# Designing a minibinder against Trypanosoma cruzi elongation factor Ts

The site on mitochondrial elongation factor Ts 2 from Trypanosoma cruzi posed a problem of mixed chemistry. Its helices and loops placed exposed hydrophobic side chains among basic and acidic ones. A binder had to cover nonpolar surface while accommodating charges of both signs, which are costly to remove from water without a partner.

All structures and binding effects described here were computed, and none was measured.

Target sequence: MLCLTRLRANVNKVAFMEMVKDLRFRTEAPIAECGAALKETHGDVEKAMEVLRKKGAARAMKKRSRVTEHGSVVACVGGLFGAAVITVCSETDFAARSAQFQNTCARVKDALQRKIIDSKGDVLTNPMEAHRSLVEATAEDIRSSIAVLGENVTIKSVESLRLAPHVAEHISIGSYTHGSLDVPDVGRIAGVVAVSRLDPTREVQASTLTDVARHFVASSGAEGNYAHQNFFGTEETVGQWLKHHGLCFSSSLVVDFGKEPITHTASQPRNAVKHPEG

Starting binder sequence: RRLDDDREDWLTIFLEDFLDRGPDNRNEYDHFEVDDVELRVRMRREDDGRIRVRVLRRDGDDRHEYNLYIDPRRLSYDDLRDEIERQARRQ

Predicted starting complex, target first:
Amino acid sequence: MLCLTRLRANVNKVAFMEMVKDLRFRTEAPIAECGAALKETHGDVEKAMEVLRKKGAARAMKKRSRVTEHGSVVACVGGLFGAAVITVCSETDFAARSAQFQNTCARVKDALQRKIIDSKGDVLTNPMEAHRSLVEATAEDIRSSIAVLGENVTIKSVESLRLAPHVAEHISIGSYTHGSLDVPDVGRIAGVVAVSRLDPTREVQASTLTDVARHFVASSGAEGNYAHQNFFGTEETVGQWLKHHGLCFSSSLVVDFGKEPITHTASQPRNAVKHPEG
Amino acid sequence: RRLDDDREDWLTIFLEDFLDRGPDNRNEYDHFEVDDVELRVRMRREDDGRIRVRVLRRDGDDRHEYNLYIDPRRLSYDDLRDEIERQARRQ
Repeated sequence: MLCLTRLRANVNKVAFMEMVKDLRFRTEAPIAECGAALKETHGDVEKAMEVLRKKGAARAMKKRSRVTEHGSVVACVGGLFGAAVITVCSETDFAARSAQFQNTCARVKDALQRKIIDSKGDVLTNPMEAHRSLVEATAEDIRSSIAVLGENVTIKSVESLRLAPHVAEHISIGSYTHGSLDVPDVGRIAGVVAVSRLDPTREVQASTLTDVARHFVASSGAEGNYAHQNFFGTEETVGQWLKHHGLCFSSSLVVDFGKEPITHTASQPRNAVKHPEG
Repeated sequence: RRLDDDREDWLTIFLEDFLDRGPDNRNEYDHFEVDDVELRVRMRREDDGRIRVRVLRRDGDDRHEYNLYIDPRRLSYDDLRDEIERQARRQ
């Protein structure tokens, strides 16, 4: 037997829960904070969103000094103008593996990608300026992320791909990220690779560029000269495989989260400065 | 002391929100703070239809991390909160 008080309470509870879920969907704010904001504003969703924004900003300010030692690496390719790997950190692996953190990483990637394209790669020529410029451009995204995640988030570094000077014409750039969850470019190990097209009129398939990057990610712990390794999943050497696909290696950058970057650069021929091969 | 039902409903709302998003939404994260106890919670859909719930509980310097599996067809949402607290006491 239902009494009127219990029936009304059950209907109001269901309606409140639906409002909380809607507000969380729209704002990504924590469920408990969505509930508190709705109670404070007596169900006024637009006012609740403003309460969430204001309180979230204040909480984010308090967390800015906390140490961040977990996170992800993010592959960023700016067309043919350049590439980098970004390291984004959080306080815990719980936050670092969340969709909210990965989406923050994606927004940070998009910001750097725009800067690479708009500057035609010039933003990457000074590593400290690349990092500073990115932090400045994404300050609001990071503040919002801290508010949503309840812990500090930082952009720890930007590592730029450097081209081999003697292999720098007709460049194509590929990327691959290992250990991604919901966002493909965000993961545990990220690689970016630059190759030169031997025939500048020949298009390079995006999957070919991904396969090159995947090889360097997969072999990042291997010792010895990369050129003599068998290309991943084949019986060809890296040199043979690239030549078969009409490509010449320029450079690669691989970042395994928390480890030193690994780079390869095409070897300069003995007399390349005097008599470059045609 | 009787537990405050309003305070303890947010885990239930989080689980319902996660379930409502459908099978393509494989992972969700939220965090909660009650009386200086902080919970960080991740939920993940398993291939067998269960939900894996990972919890990081911080109470001052005390830190505990635990897992549980729930079957949304068997475990009521009201029981999720009690199960987390029981596992925290056992750790």

The 91-residue binder met the target with its first helix and four strands. Each variant was compared with the parent sequence, meaning the best design up to that point.

## 1. Asp20 to Asn and Val55 to Tyr

Binder Asp20, on the first helix, formed a salt bridge with target Lys21 near target Glu18, while Val55, on the third strand, grazed target Phe94. Changing them to Asn and Tyr was predicted to diminish binding greatly, and the parent sequence stayed. The variant could not be placed reliably on the target. The lost charge or the added bulk might have been responsible.

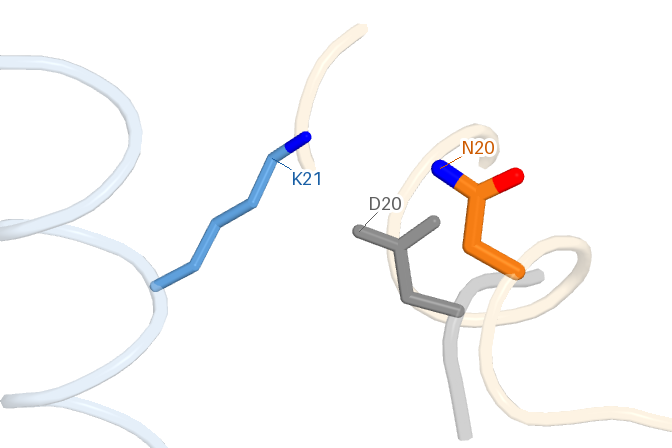
Binder Asp20 to Asn beside target Lys21, with the old side chain gray, the new one orange and target residues blue. Each close-up shows one of several predicted models, with close polar atoms joined by dashes; some don't hold up in repeat predictions, and the text doesn't count them.

## 2. Asn27 to Tyr

On the binder's first strand, Asn27 had no consistent partner. Tyrosine there was predicted to be roughly neutral and was not kept. It lay against target Ser98, Ala99 and Asp182 and hydrogen-bonded to Gln102 and Asp182, while binder Tyr29 lost its backbone hydrogen bond to target Gln100. The gains and the loss may have cancelled.

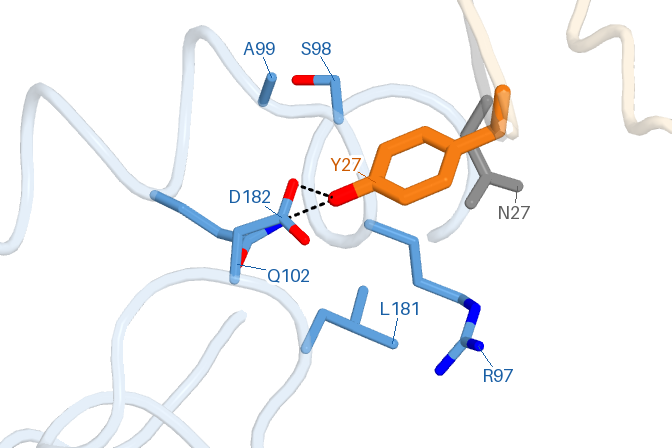
Binder Asn27 to Tyr with target Ser98, Ala99, Gln102 and Asp182.

## 3. Tyr29 to Gln and Arg42 to Lys

Binder Tyr29, on the first strand, nestled among target Phe94, Ala95, Ser98 and Leu149 and hydrogen-bonded to the Leu149 backbone. Binder Arg42, on the second strand, rested against target Phe94 and Arg97. The variant with Gln and Lys ranked lower and was dropped. Gln29 bonded to the target's Phe94 backbone but lacked the ring's packing, and Lys42 only brushed Arg97. Poorer coverage around Phe94 was a plausible cause, though neither change was isolated.

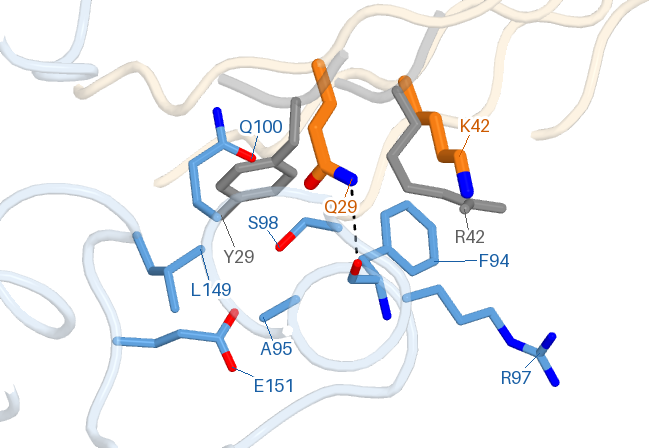
Binder Tyr29 to Gln and Arg42 to Lys with target Phe94, Ala95, Arg97 and Leu149.

## 4. Asp30 to Glu

Binder Asp30, on the first strand, touched target Pro30, formed a salt bridge with Arg24 and hydrogen-bonded to the Ile31 backbone. The calculation strongly disfavored glutamate, so the parent sequence stood. No dependable complex emerged. Since the charge was unchanged, the extra methylene probably put the carboxylate out of register with its partners.

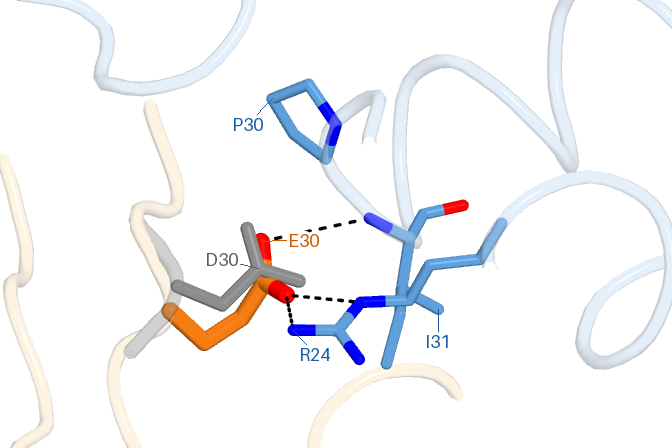
Binder Asp30 to Glu with target Arg24, Pro30 and Ile31.

## 5. Tyr29 to Asn and Arg40 to Trp

This variant replaced the binder's Tyr29 ring beside target Phe94 and Leu149, along with second-strand Arg40, which contacted target Phe94, Gly150 and Glu151 and lay near Arg66. It was inferior by the score and was set aside. Asn29 kept only a backbone hydrogen bond to target Arg24, while Trp40 touched Phe94 and hydrogen-bonded to Glu151. Lost tyrosine packing may have been the cost, but tryptophan's own effect remained unknown.

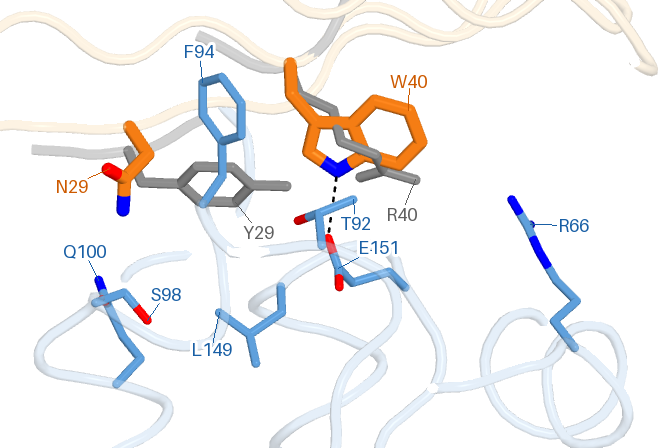
Binder Tyr29 to Asn and Arg40 to Trp with target Arg66, Phe94, Leu149 and Glu151.

## 6. Ile13 to Lys and Asn27 to Tyr

Ile13, on the binder's first helix, leaned on target Met17 and Ile31, whereas binder Asn27 made no lasting contact. With Lys and Tyr in their places, the design ranked far lower and was discarded. Its binding geometry was uncertain. Because Tyr27 alone had been about neutral, suspicion fell on the lysine, which would bring a charge against nonpolar surface.

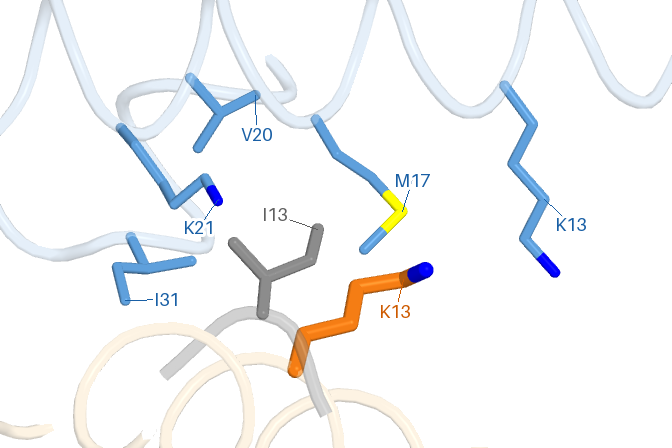
Binder Ile13 to Lys, laid onto the parent sequence's pose, with target Met17, Val20, Lys21 and Ile31.

## 7. Asp30 to Ser

Serine replaced the binder aspartate that linked target Arg24 and the Ile31 backbone. The change was predicted to be highly deleterious and was not retained. The model offered no trustworthy arrangement to inspect, but a small hydroxyl presumably could not stand in for the carboxylate in this sequence.

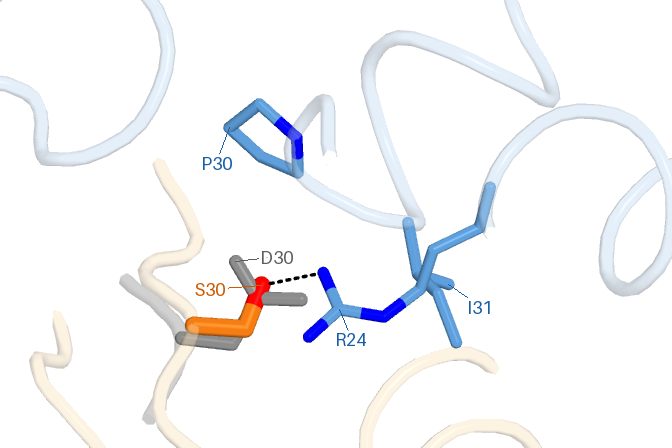
Binder Asp30 to Ser with target Arg24, Pro30 and Ile31.

## 8. Phe14 to Met and Asp30 to Tyr

Both binder residues met target Ile31, Phe14 from the first helix and Asp30 from its place beside target Arg24 and Pro30. The Met and Tyr pair was far inferior by the score, leaving the parent sequence in place. No well-defined complex resulted. Given the earlier changes at position 30, losing aspartate could have sufficed, although methionine may have contributed.

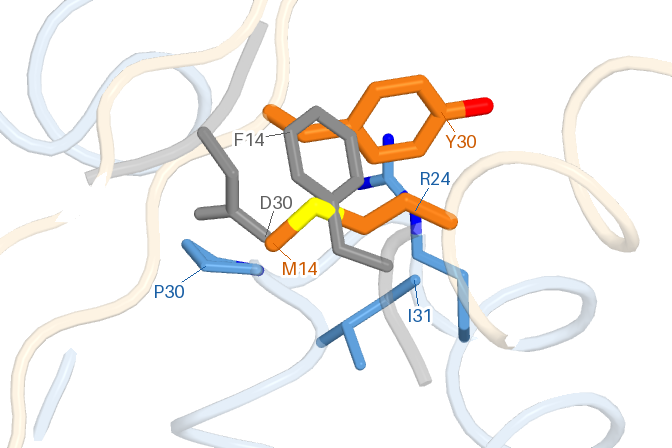
Binder Asp30 to Tyr and Phe14 to Met with target Arg24, Pro30 and Ile31.

## 9. Asp9 to Gln and Asp17 to Gln

On the binder's first helix, Asp9 had no regular contact, while Asp17 lay against target Lys21 and paired with Arg24. Neutralizing both was predicted to diminish binding, and neither change was kept. Gln9 reached target Phe16, and Gln17 held Arg24 by a hydrogen bond instead of a salt bridge. Weaker attraction to this basic stretch was a reasonable explanation.

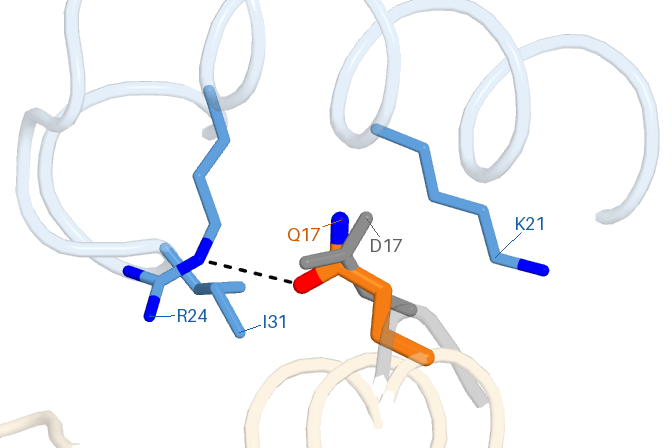
Binder Asp17 to Gln with target Lys21, Arg24 and Ile31.

## 10. Glu28 to Thr and Tyr29 to Gln

Binder Glu28 formed a salt bridge with target Arg24, and its strand neighbor Tyr29 covered target Phe94 and Leu149. The variant with Thr and Gln ranked about level with the parent sequence, which was retained. Thr28 hydrogen-bonded to Arg24, and Gln29 kept only its backbone bond to that residue. New contacts from binder Glu8 and Trp10 to target Met17, and from Trp10 to target Val20, may have compensated. With salt bridges from the helix also lost, however, the contacts did not readily explain the tie.

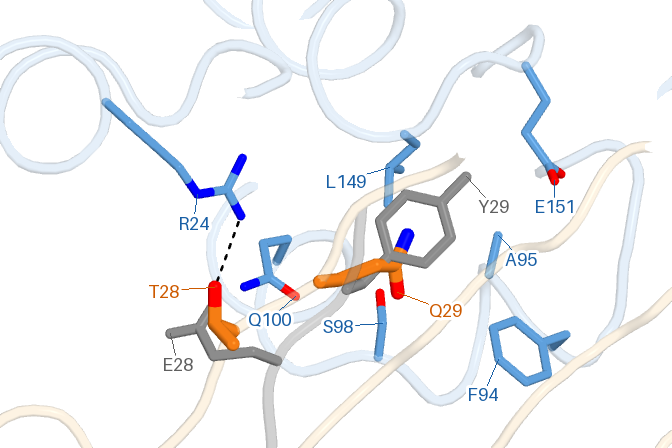
Binder Tyr29 to Gln and Glu28 to Thr with target Arg24, Phe94 and Leu149.

## 11. Arg42 to Lys and Leu56 to Lys

Binder Arg42 adjoined target Phe94 and Arg97, and third-strand Leu56 sat against target Thr92 and Phe94. Lysine at both positions was disfavored by the calculation and went no further. Both lysines still touched Phe94, and Lys56 gained a salt bridge with target Asp93 but left Thr92. The ion pair perhaps failed to repay the loss of leucine's nonpolar fit, though Lys42 could have shared the blame.

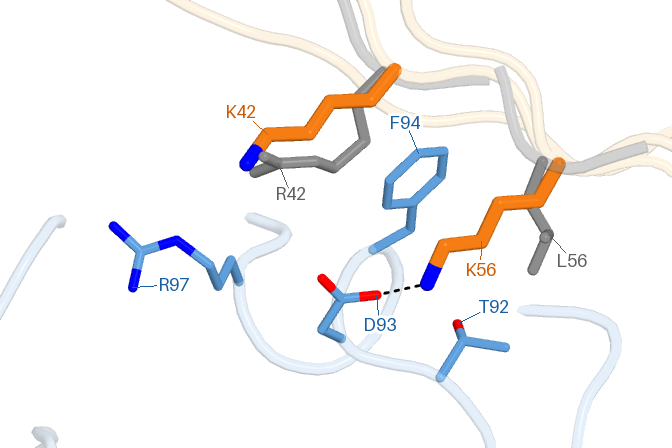
Binder Arg42 to Lys and Leu56 to Lys with target Thr92, Asp93, Phe94 and Arg97.

## 12. Arg40 to Asn

Binder Arg40 touched target Phe94, bonded to the Gly150 backbone and formed a salt bridge with Glu151, close to the positive Arg66. Asparagine was predicted to boost binding greatly, and this variant became the parent sequence. Asn40 kept the Phe94 contact and hydrogen-bonded to Glu151. Meanwhile binder Arg58, on the third strand, settled against target Thr92 and took over the Glu151 salt bridge. The smaller, neutral side chain probably relieved repulsion from Arg66 and made room for Arg58.

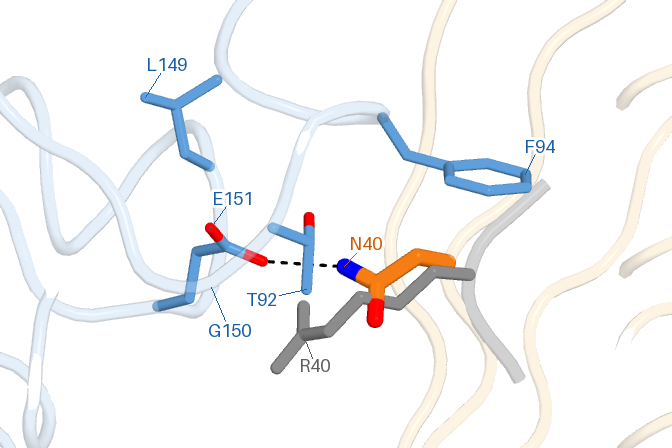
Binder Arg40 to Asn with target Thr92, Phe94, Gly150 and Glu151.

## 13. Leu56 to Val

Binder Leu56 spanned target Thr92 and Phe94. The valine variant ranked lower than the new parent sequence, so leucine stayed. Val56 reached only Phe94, binder Arg58 lost its hold on target Thr92 and Glu151, and binder Glu65 left Phe94. Leucine's length and shape seemed to support the neighboring contacts as well as its own.

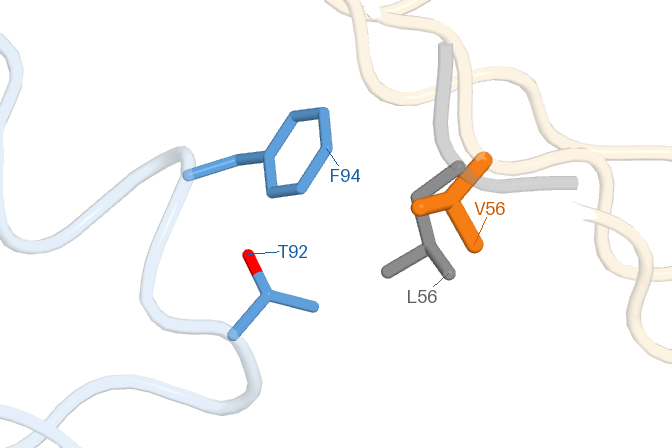
Binder Leu56 to Val with target Thr92 and Phe94.

## 14. Tyr29 to Glu

Binder Tyr29 still lay among target Phe94, Ala95, Ser98 and Leu149. Glutamate there was predicted to be strongly deleterious and was rejected. Only its backbone bond to target Arg24 survived, and the binder shifted, drawing its Ile13 and Phe14 away from target Ile31. Since glutamine had been tolerated in one combination, a charge in this largely nonpolar spot probably added to the cost of losing the ring.

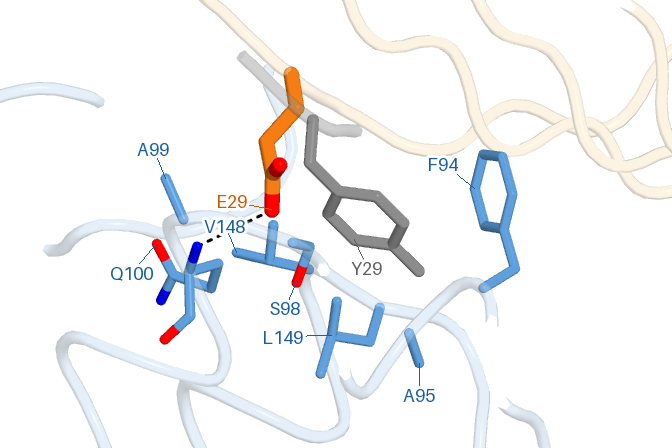
Binder Tyr29 to Glu with target Phe94, Ala95, Ser98 and Leu149.

## 15. Glu28 to Lys

This change reversed the charge of binder Glu28, a salt-bridge partner of target Arg24. The calculation disfavored it, and glutamate remained. Lys28 found no stable contact, consistent with the loss of a useful attraction to the arginine.

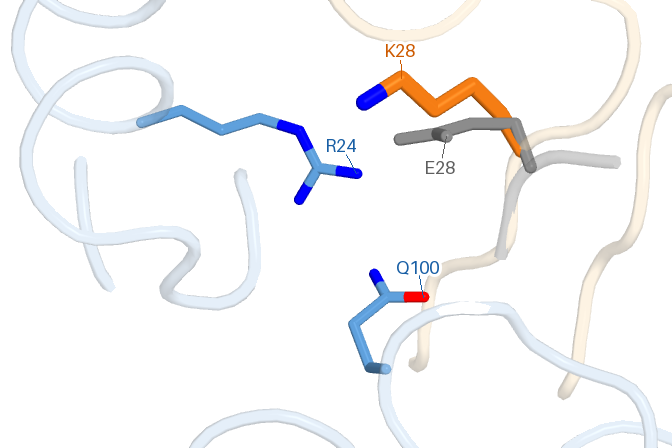
Binder Glu28 to Lys with target Arg24 and Gln100.

## 16. Trp10 to Phe and Phe32 to Leu

Trp10, on the binder's first helix, rested on target Ile31, Ala32 and Gly35, and binder Phe32, on the first strand, skimmed Ile31 and Ala32. The variant with Phe and Leu was superior by the score and became the parent sequence. Phe10 only grazed target Ile31, and Leu32 made marginal contact with target Ala32. These sparser contacts did not explain the gain. Smaller side chains might have eased crowding, but neither change could be credited separately.

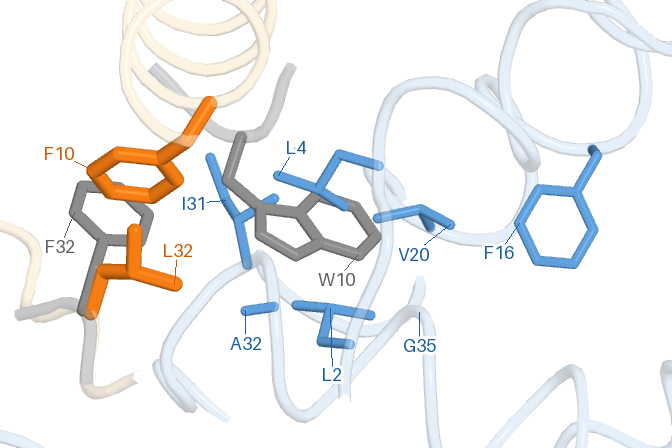
Binder Trp10 to Phe and Phe32 to Leu with target Ile31, Ala32 and Gly35.

## 17. Asp30 to Thr and Arg42 to Asp

Binder Asp30 engaged target Arg24, Pro30 and Ile31, while binder Arg42 lay against target Phe94 and the like-charged Arg97. Together, Thr and Asp were predicted to diminish binding and were not adopted. Thr30 kept the Ile31 backbone bond but held Arg24 only by a hydrogen bond. Asp42 touched Phe94 without pairing with Arg97, and binder Glu38 lost its salt bridge to target Lys63. The missing carboxylate at position 30 was again a likely cost. The milder penalty could have reflected threonine, Asp42 or the newer parent sequence.

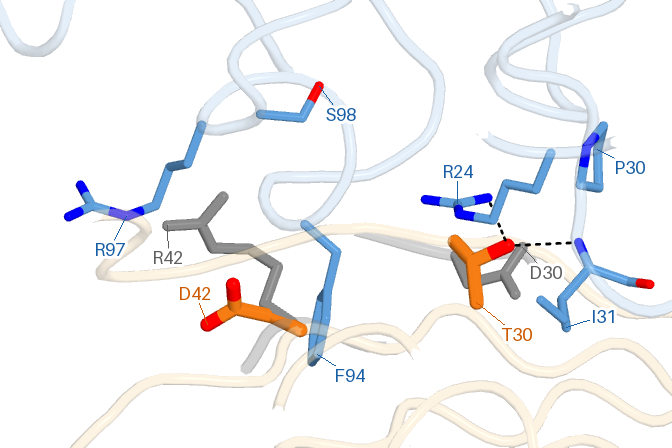
Binder Asp30 to Thr and Arg42 to Asp with target Arg24, Ile31, Phe94 and Arg97.

## The final design and what the predictions favored

The best design was variant 16, which carried Trp10 to Phe, Phe32 to Leu and Arg40 to Asn. It ranked far higher than the start, and its interface was modelled with confidence.

Final binder sequence: RRLDDDREDFLTIFLEDFLDRGPDNRNEYDHLEVDDVELNVRMRREDDGRIRVRVLRRDGDDRHEYNLYIDPRRLSYDDLRDEIERQARRQ

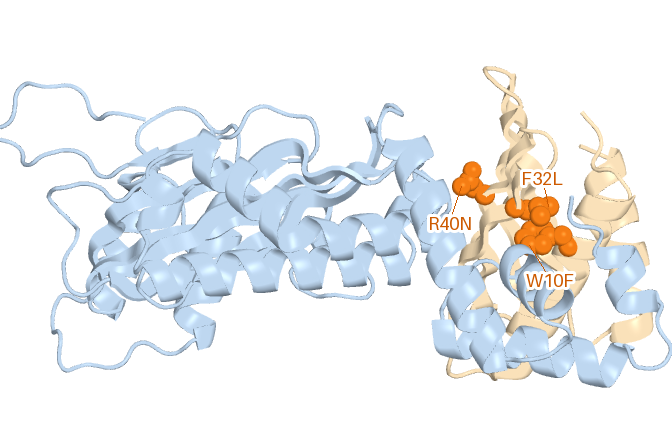
The final complex, with the target pale blue, the binder pale orange and side chains that differ from the start as orange spheres.

The predictions favored acidic binder residues facing target Lys21 and Arg24. Asp30 was the clearest case, since even glutamate failed to replace it. Glu28 also mattered, while support for Asp17 and Asp20 came only from paired changes.

Nonpolar coverage came from binder Tyr29 and Leu56 around target Phe94, and from Ile13 and Phe14 near target Met17 and Ile31. Tyrosine was the safest choice at 29, although one combination did without it. Beside target Arg66 and Glu151, the calculation preferred a compact, neutral hydrogen-bonding residue at binder position 40, with Arg58 supplying the salt bridge. Smaller hydrophobic residues at binder positions 10 and 32 were favored as a pair.

The predictions argued against replacing binder Asp30, reversing the charge at 28, putting an acid at 29 or shortening Leu56 and, less directly, against lysine at 13 or 56.